User: The bacterial ribonuclease VapC poses a mixed chemical problem: a binder has to cover exposed nonpolar side chains while accommodating the charged ones around them. Here is the target, with a 65-residue minibinder.

Target: MNVVDSSGWIEFFRAGPNGPIFKAVIDDRHRLLVPTLSLFEVCRVLSRKVPDAVVARCLDVMRLGRVVDLTDARAVAAAHVAREHNLAMADAVMLSIAREFNATLWTQDADYAGLAGVRYFPKPSPG

Starting binder: NSENLIKKTYDYFDESSGKSYKITIIYDENGRVVRVFVEKEDGEVLEYALDVADAIVEFVREANQ

Here is the predicted structure of the unmutated complex.
């Protein structure tokens, strides 16, 4: 099972240098978990950049995976992960859900670097 | 190769957000879309993956008819 955080989704959608890495994970839809918070984050970021119809298309691509709700139990579990690793809320939610499903978390966010179950790909220098 | 690429730019007004965009589409010699860029009103230009490029192409064609 795999989780891609919002940094990986954005890298894929914007045709970034690491896009092919995340595309390979995203295309394996049978193993793809999509936390609802990732839908929120991608929607928020892309709504500032592209027309709403294009945002809707990107969200439809994300929904080809298995959408995972942030339930009450998952919210509390994520809070424990945030404290354990000193993570921001969204990062802790992604990691907590990945751990629940024994999934690999794929990311460009350095806040995850070195954590068990994480595949971290540094973002190339911005142009 | 770059000699055979065709660049077309379309204006688009997004009624739902009230924002204007410029959409640039690069075509190869066979008429295939190879790159797509979206320019915001503030001048920021970003490329978007071909996996969504058919939606962008359809979107701007409908808007400019």
């Amino acid at each position: 099972m795999n989780v891609v955080d919002s940094s990986g989704w954005i890298e894929f959608f914007r045709a970034g240098p690491n896009g092919p890495i995340f595309k390979a994970v995203i295309d394996d839809r049978h193993r793809l978990l999509v936390p609802t918070l990732s839908l929120f984050e991608v929607c928020r970021v892309l709504s500032r950049k592209v027309p709403d119809a294009v945002v809707a298309r990107c969200l439809d691509v994300m929904r080809l995976g298995r959408v995972v709700d942030l339930t009450d139990a998952r919210a509390v579990a994520a809070a424990h992960v945030a404290r354990e690793h000193n993570l921001a809320m969204a990062d802790a939610v992604m990691l907590s859900i990945a751990r629940e499903f024994n999934a690999t978390l794929w990311t460009q966010d350095a806040d995850y670097a070195g954590l068990a179950g994480v595949r971290y790909f540094p973002k190339p220098s911005p142009g | 190769n770059s000699e055979n690429l065709i660049k077309k730019t379309y204006d688009y007004f997004d009624e739902s957000s009230g924002k204007s965009y410029k959409i640039t589409i690069i075509y190869d010699e066979n008429g295939r879309v190879v790159r797509v860029f979206v320019e915001k009103e503030d001048g920021e230009v970003l490329e978007y993956a071909l996996d969504v490029a058919d939606a962008i192409v359809e979107f701007v064609r409908e808007a400019n008819q």

How should I read the comparisons?

Model: Each step makes one replacement in the binder and compares it with the working design, the best so far. All structures and binding effects are predicted, and none of these binders has been made or tested.

User: Binder Glu47, on strand 4, rests against target Ala15. What does Glu47→Leu do to binding?

Model: It greatly impairs predicted binding. The binder cannot be placed reliably on the target, so there are no new contacts to explain the loss.

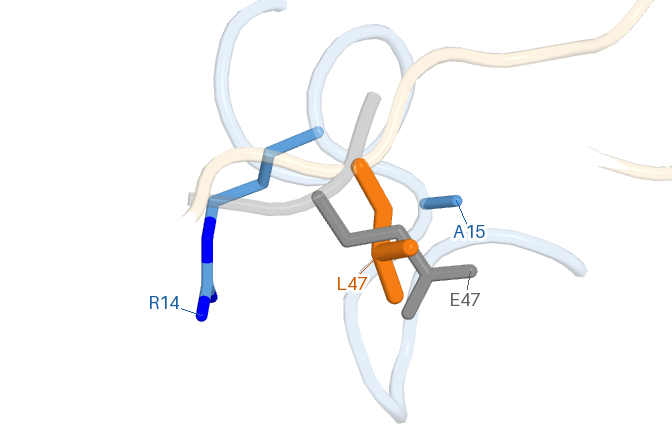
Glu47→Leu near target Arg14 and Ala15, with the old side chain gray, the new one orange and target residues blue. In every panel, a dashed line is a polar contact in that particular model; the text counts only contacts that most of the models share.

User: Loop residue Ala49 touches target Phe12 and Phe13, with a backbone-to-backbone hydrogen bond to the latter. Would you keep Ala49→Met or drop it?

Model: Drop it; predicted binding suffers badly. No dependable bound arrangement emerges, perhaps because methionine cannot fit where the backbones come so close.

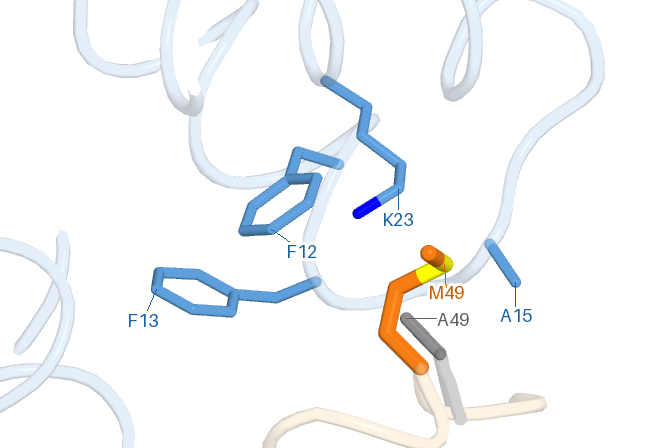
Ala49→Met near target Phe12, Phe13, Ala15 and Lys23.

User: Loop residue Asp51 touches target Phe12 and forms a salt bridge with Lys23, close to the target's like-charged Asp27. True or false: Asp51→Trp binds as well as the working design.

Model: False; it is predicted to bind less well. Tryptophan still meets Phe12, but the salt bridge goes, as does neighboring packing against target Phe13 and Arg57. Those losses probably outweigh any relief from repulsion.

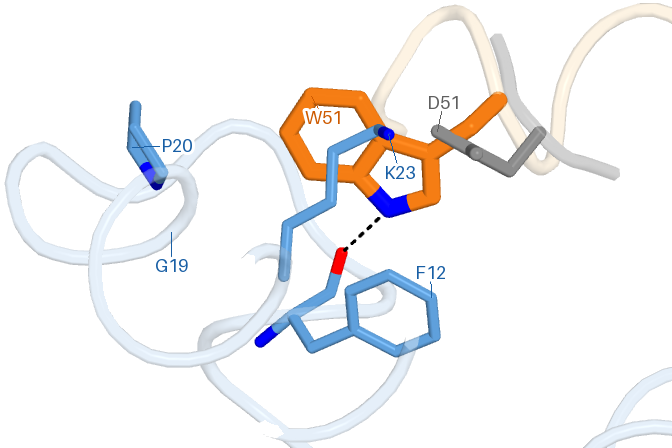
Asp51→Trp near target Phe12, Pro20 and Lys23.

User: Back to Ala49, against target Phe12 and Phe13. Is binding up, down or flat after Ala49→Ser?

Model: Down, in the prediction. Serine preserves the backbone bond and packing with Phe13 but loses Phe12. Together with methionine's result, this suggests a need for something both small and nonpolar.

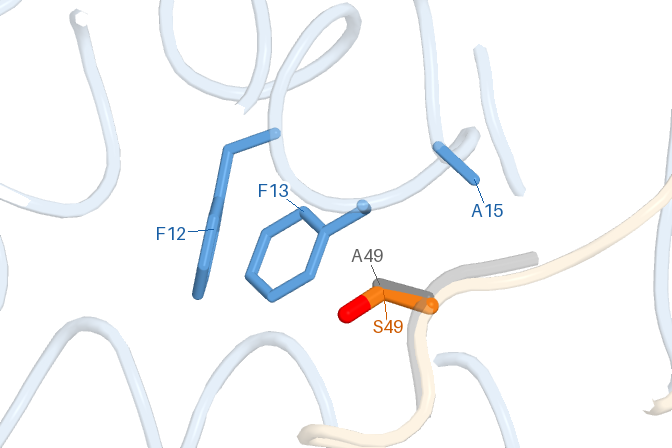
Ala49→Ser near target Phe12, Phe13 and Ala15.

User: Loop residue Ser17 only grazes target Asp52. Evaluate Ser17→Arg.

Model: It probably underperforms the working design. Arginine forms a salt bridge with Asp52 and hydrogen bonds to target Ser47 and Val50, while binder Tyr21 loses its bond to the Val50 backbone. A flexible side chain may be displacing a better-placed interaction.

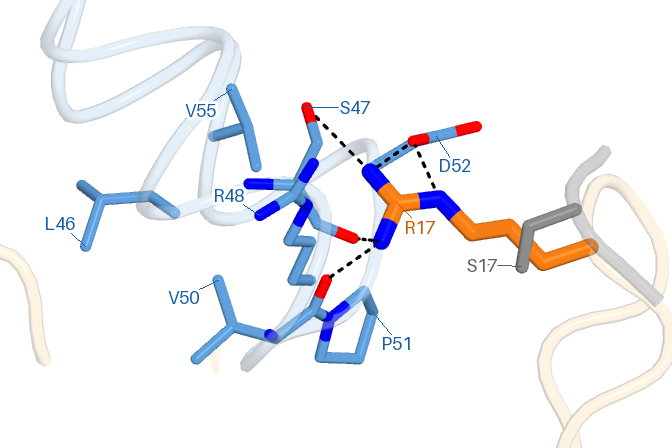
Ser17→Arg near target Ser47, Val50 and Asp52.

User: Phe59, in the binder's helix, lies against target Ala53. Explain what Phe59→Ile does.

Model: It greatly enhances predicted binding and joins the working design. Isoleucine contacts target Pro51 instead. The smaller side chain may let the helix settle more comfortably than the ring allows.

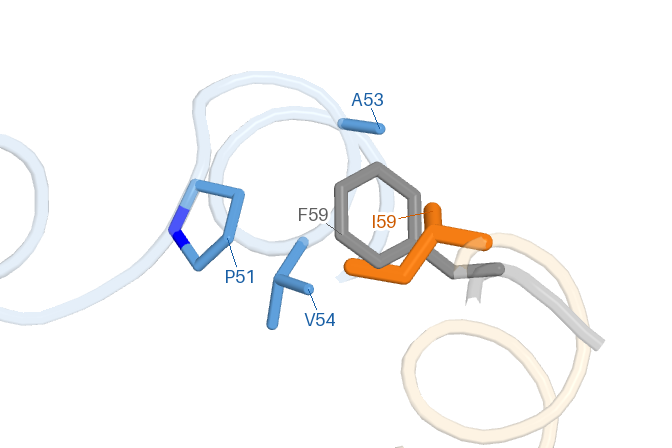
Phe59→Ile near target Pro51, Ala53 and Val54.

User: Val38, on strand 3, touches target Val50. Keep or drop Val38→Met?

Model: Drop it; modelled binding suffers. Methionine reaches both Val50 and Pro51, but binder Lys40 stops packing against target Arg48. The extra length may disturb the neighboring fit.

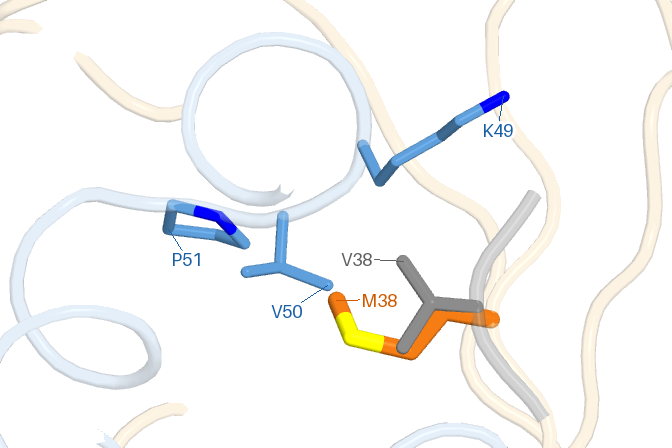
Val38→Met near target Lys49, Val50 and Pro51.

User: Helix residue Ala55 sits against target Arg57. True or false: with Ala55→Asp, the binder no longer matches the working design.

Model: True; it is predicted to bind far less well. Aspartate forms a salt bridge with Arg57, but binder Asp54 loses its own. The replacement seems to trade one bridge for another while crowding extra charge into the interface.

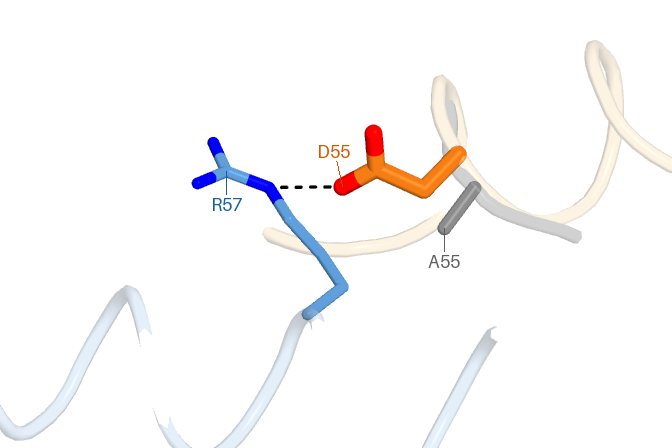
Ala55→Asp near target Arg57.

User: Loop residue Tyr48 leans on target Arg14 and Val50. Up, down or flat after Tyr48→Ile?

Model: Predicted binding is up, and Ile48 is carried forward. It only brushes target Phe13, Ala15 and Val50, but binder Ala55 gains contact with target Val54, and binder Lys40 no longer sits near the target's like-charged Lys49. Removing the ring may improve the fit elsewhere.

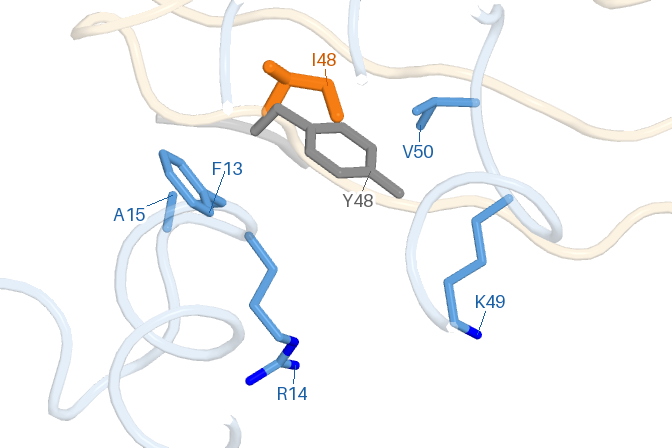
Tyr48→Ile near target Phe13, Arg14, Ala15 and Val50.

User: Binder Leu46, on strand 4, now touches target Arg14 and Lys49. Evaluate Leu46→Phe.

Model: It probably matches the working design, so leucine stays. The ring adds contacts with the target's Phe13, Leu46 and Val50, and binder Ile48 settles against Val50. Why this brings no benefit is unclear.

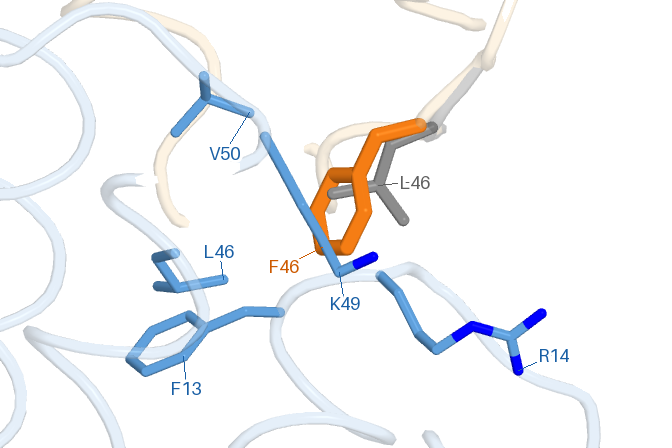
Binder Leu46→Phe near target Phe13, Arg14, Leu46, Lys49 and Val50.

User: For that same leucine beside target Arg14 and Lys49, what does Leu46→Val do?

Model: It leaves predicted binding about the same and is not adopted. Valine retains only the Lys49 contact. The position appears to tolerate nonpolar side chains of quite different sizes.

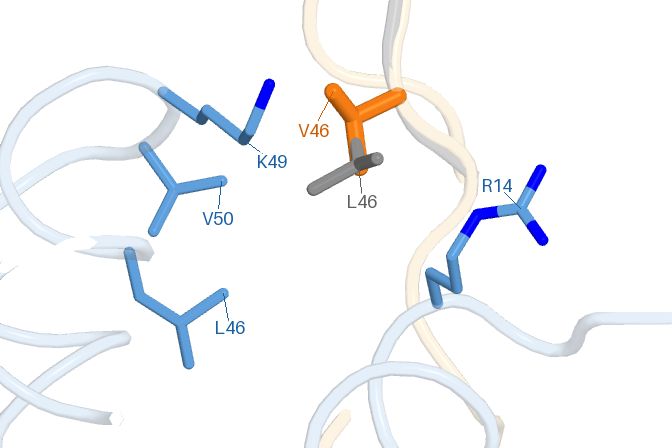
Binder Leu46→Val near target Arg14, Lys49 and Val50.

User: Binder Ile48 skims target Phe13, Ala15 and Val50. Would you keep or drop Ile48→Trp?

Model: Drop it; computed binding falls sharply. Tryptophan presses against target Phe13, Arg14, Leu46 and Val50, while binder Ala55 loses target Val54. That contact is also absent with tyrosine here, suggesting that large rings prop the partners apart.

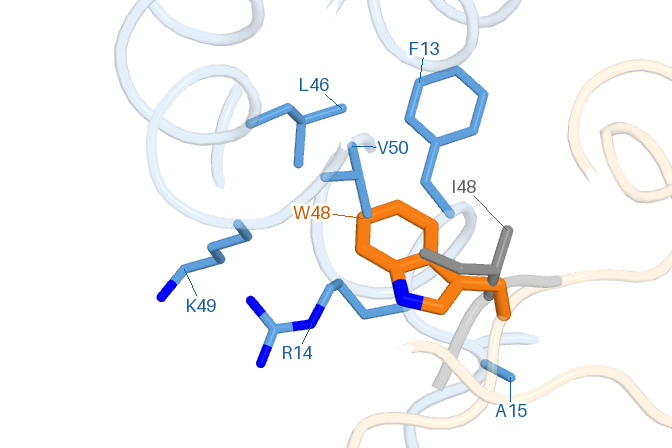
Ile48→Trp near target Phe13, Arg14, Leu46 and Val50.

User: Binder Asp14, on strand 1, touches target Pro51 and hydrogen-bonds to the backbone of target Asp52, despite their like charges. True or false: Asp14→Arg binds less well than the working design.

Model: True, by prediction. Arginine scarcely reaches Asp52, and the hydrogen bonds from binder Ser16 and Tyr21 disappear too. Aspartate can accept a backbone hydrogen bond where arginine's side chain cannot, which probably matters more than pairing opposite charges.

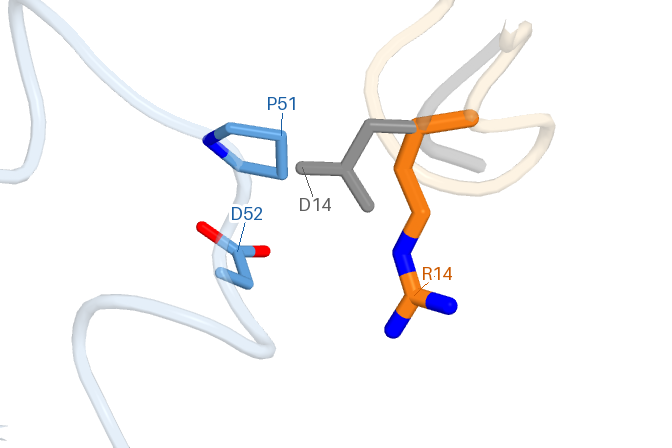
Binder Asp14→Arg near target Pro51 and Asp52.

User: Binder Ile59 rests on target Pro51. Up, down or flat after Ile59→Ala?

Model: Predicted binding is flat, and isoleucine stays. Alanine makes no lasting contact. Binder Val38 and Ile48 pick up target Pro51 and Val54 respectively, while binder Ala55 loses Val54 and Arg57. The earlier gain at position 59 therefore probably owes more to removing phenylalanine than to isoleucine's own packing.

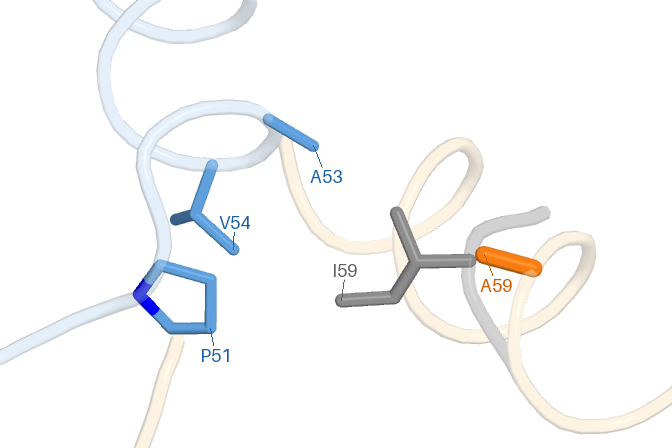
Ile59→Ala near target Pro51, Ala53 and Val54.

User: Glu44, on strand 4, forms a salt bridge with target Lys49. Evaluate Glu44→Asp.

Model: It probably matches the working design, which keeps glutamate. The shorter acid has no stable contact with the target. The bridge may contribute little, as is common when water competes for both charges.

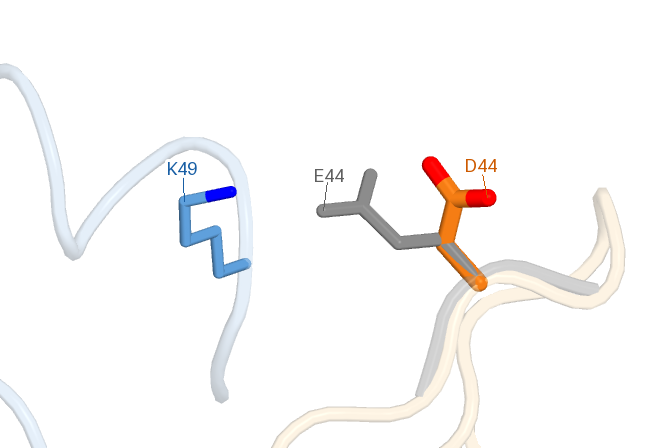
Glu44→Asp near target Lys49.

User: Binder Asp51 still touches target Phe12 and pairs with Lys23, near Asp27. Explain the effect of Asp51→Asn.

Model: It impairs predicted binding. Asparagine keeps Phe12, and binder Ala49 gains target Ala15, but the salt bridge is gone. Since a neutral residue of similar size falls short, as does bulky tryptophan, the negative charge itself probably matters.

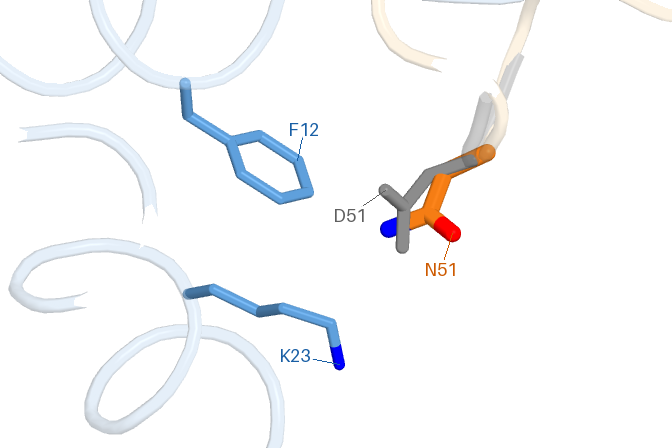
Asp51→Asn near target Phe12 and Lys23.

User: Which design is best overall?

Model: The one carrying Phe59→Ile and Tyr48→Ile. It is predicted to bind far better than the start, and its interface is modelled with confidence.

Final binder: NSENLIKKTYDYFDESSGKSYKITIIYDENGRVVRVFVEKEDGEVLEIALDVADAIVEIVREANQ

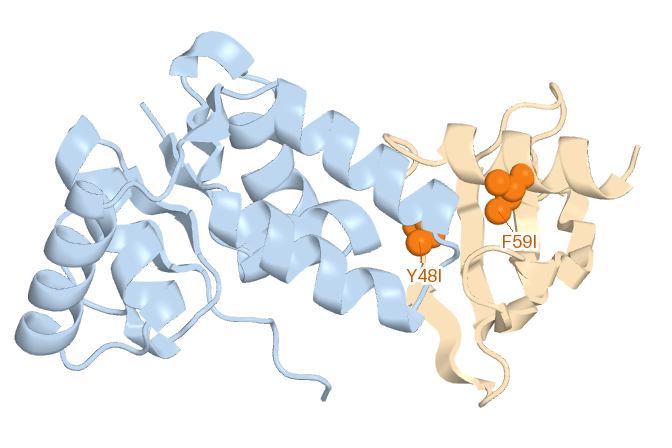
The final complex, with the target pale blue, the binder pale orange and the side chains that differ from the start as orange spheres.

User: What does this target want from a binder?

Model: The predictions favor a close fit over two patches. At target Phe12 and Phe13, they favor small, nonpolar alanine at binder position 49, with its backbone hydrogen bond, and an acid at 51 facing target Lys23. Nearby, glutamate is strongly preferred to leucine at 47.

Along the target's Val50 to Arg57, they favor the hydrogen bonds of binder Asp14, Ser16 and Tyr21, compact valine at 38, and alanine at 55 beside the Asp54 salt bridge. Binder Tyr12, Lys40, Val52 and Ile56 also line the interface, though no step varies them.

Binder positions 48 and 59 do best without aromatic rings: isoleucine suits both, and alanine serves about equally at 59. Positions 44 and 46 tolerate the replacements tried. The predictions disfavor arginine at 14 or 17, an acid at 55, and added bulk that gains contacts at the expense of a neighbor's.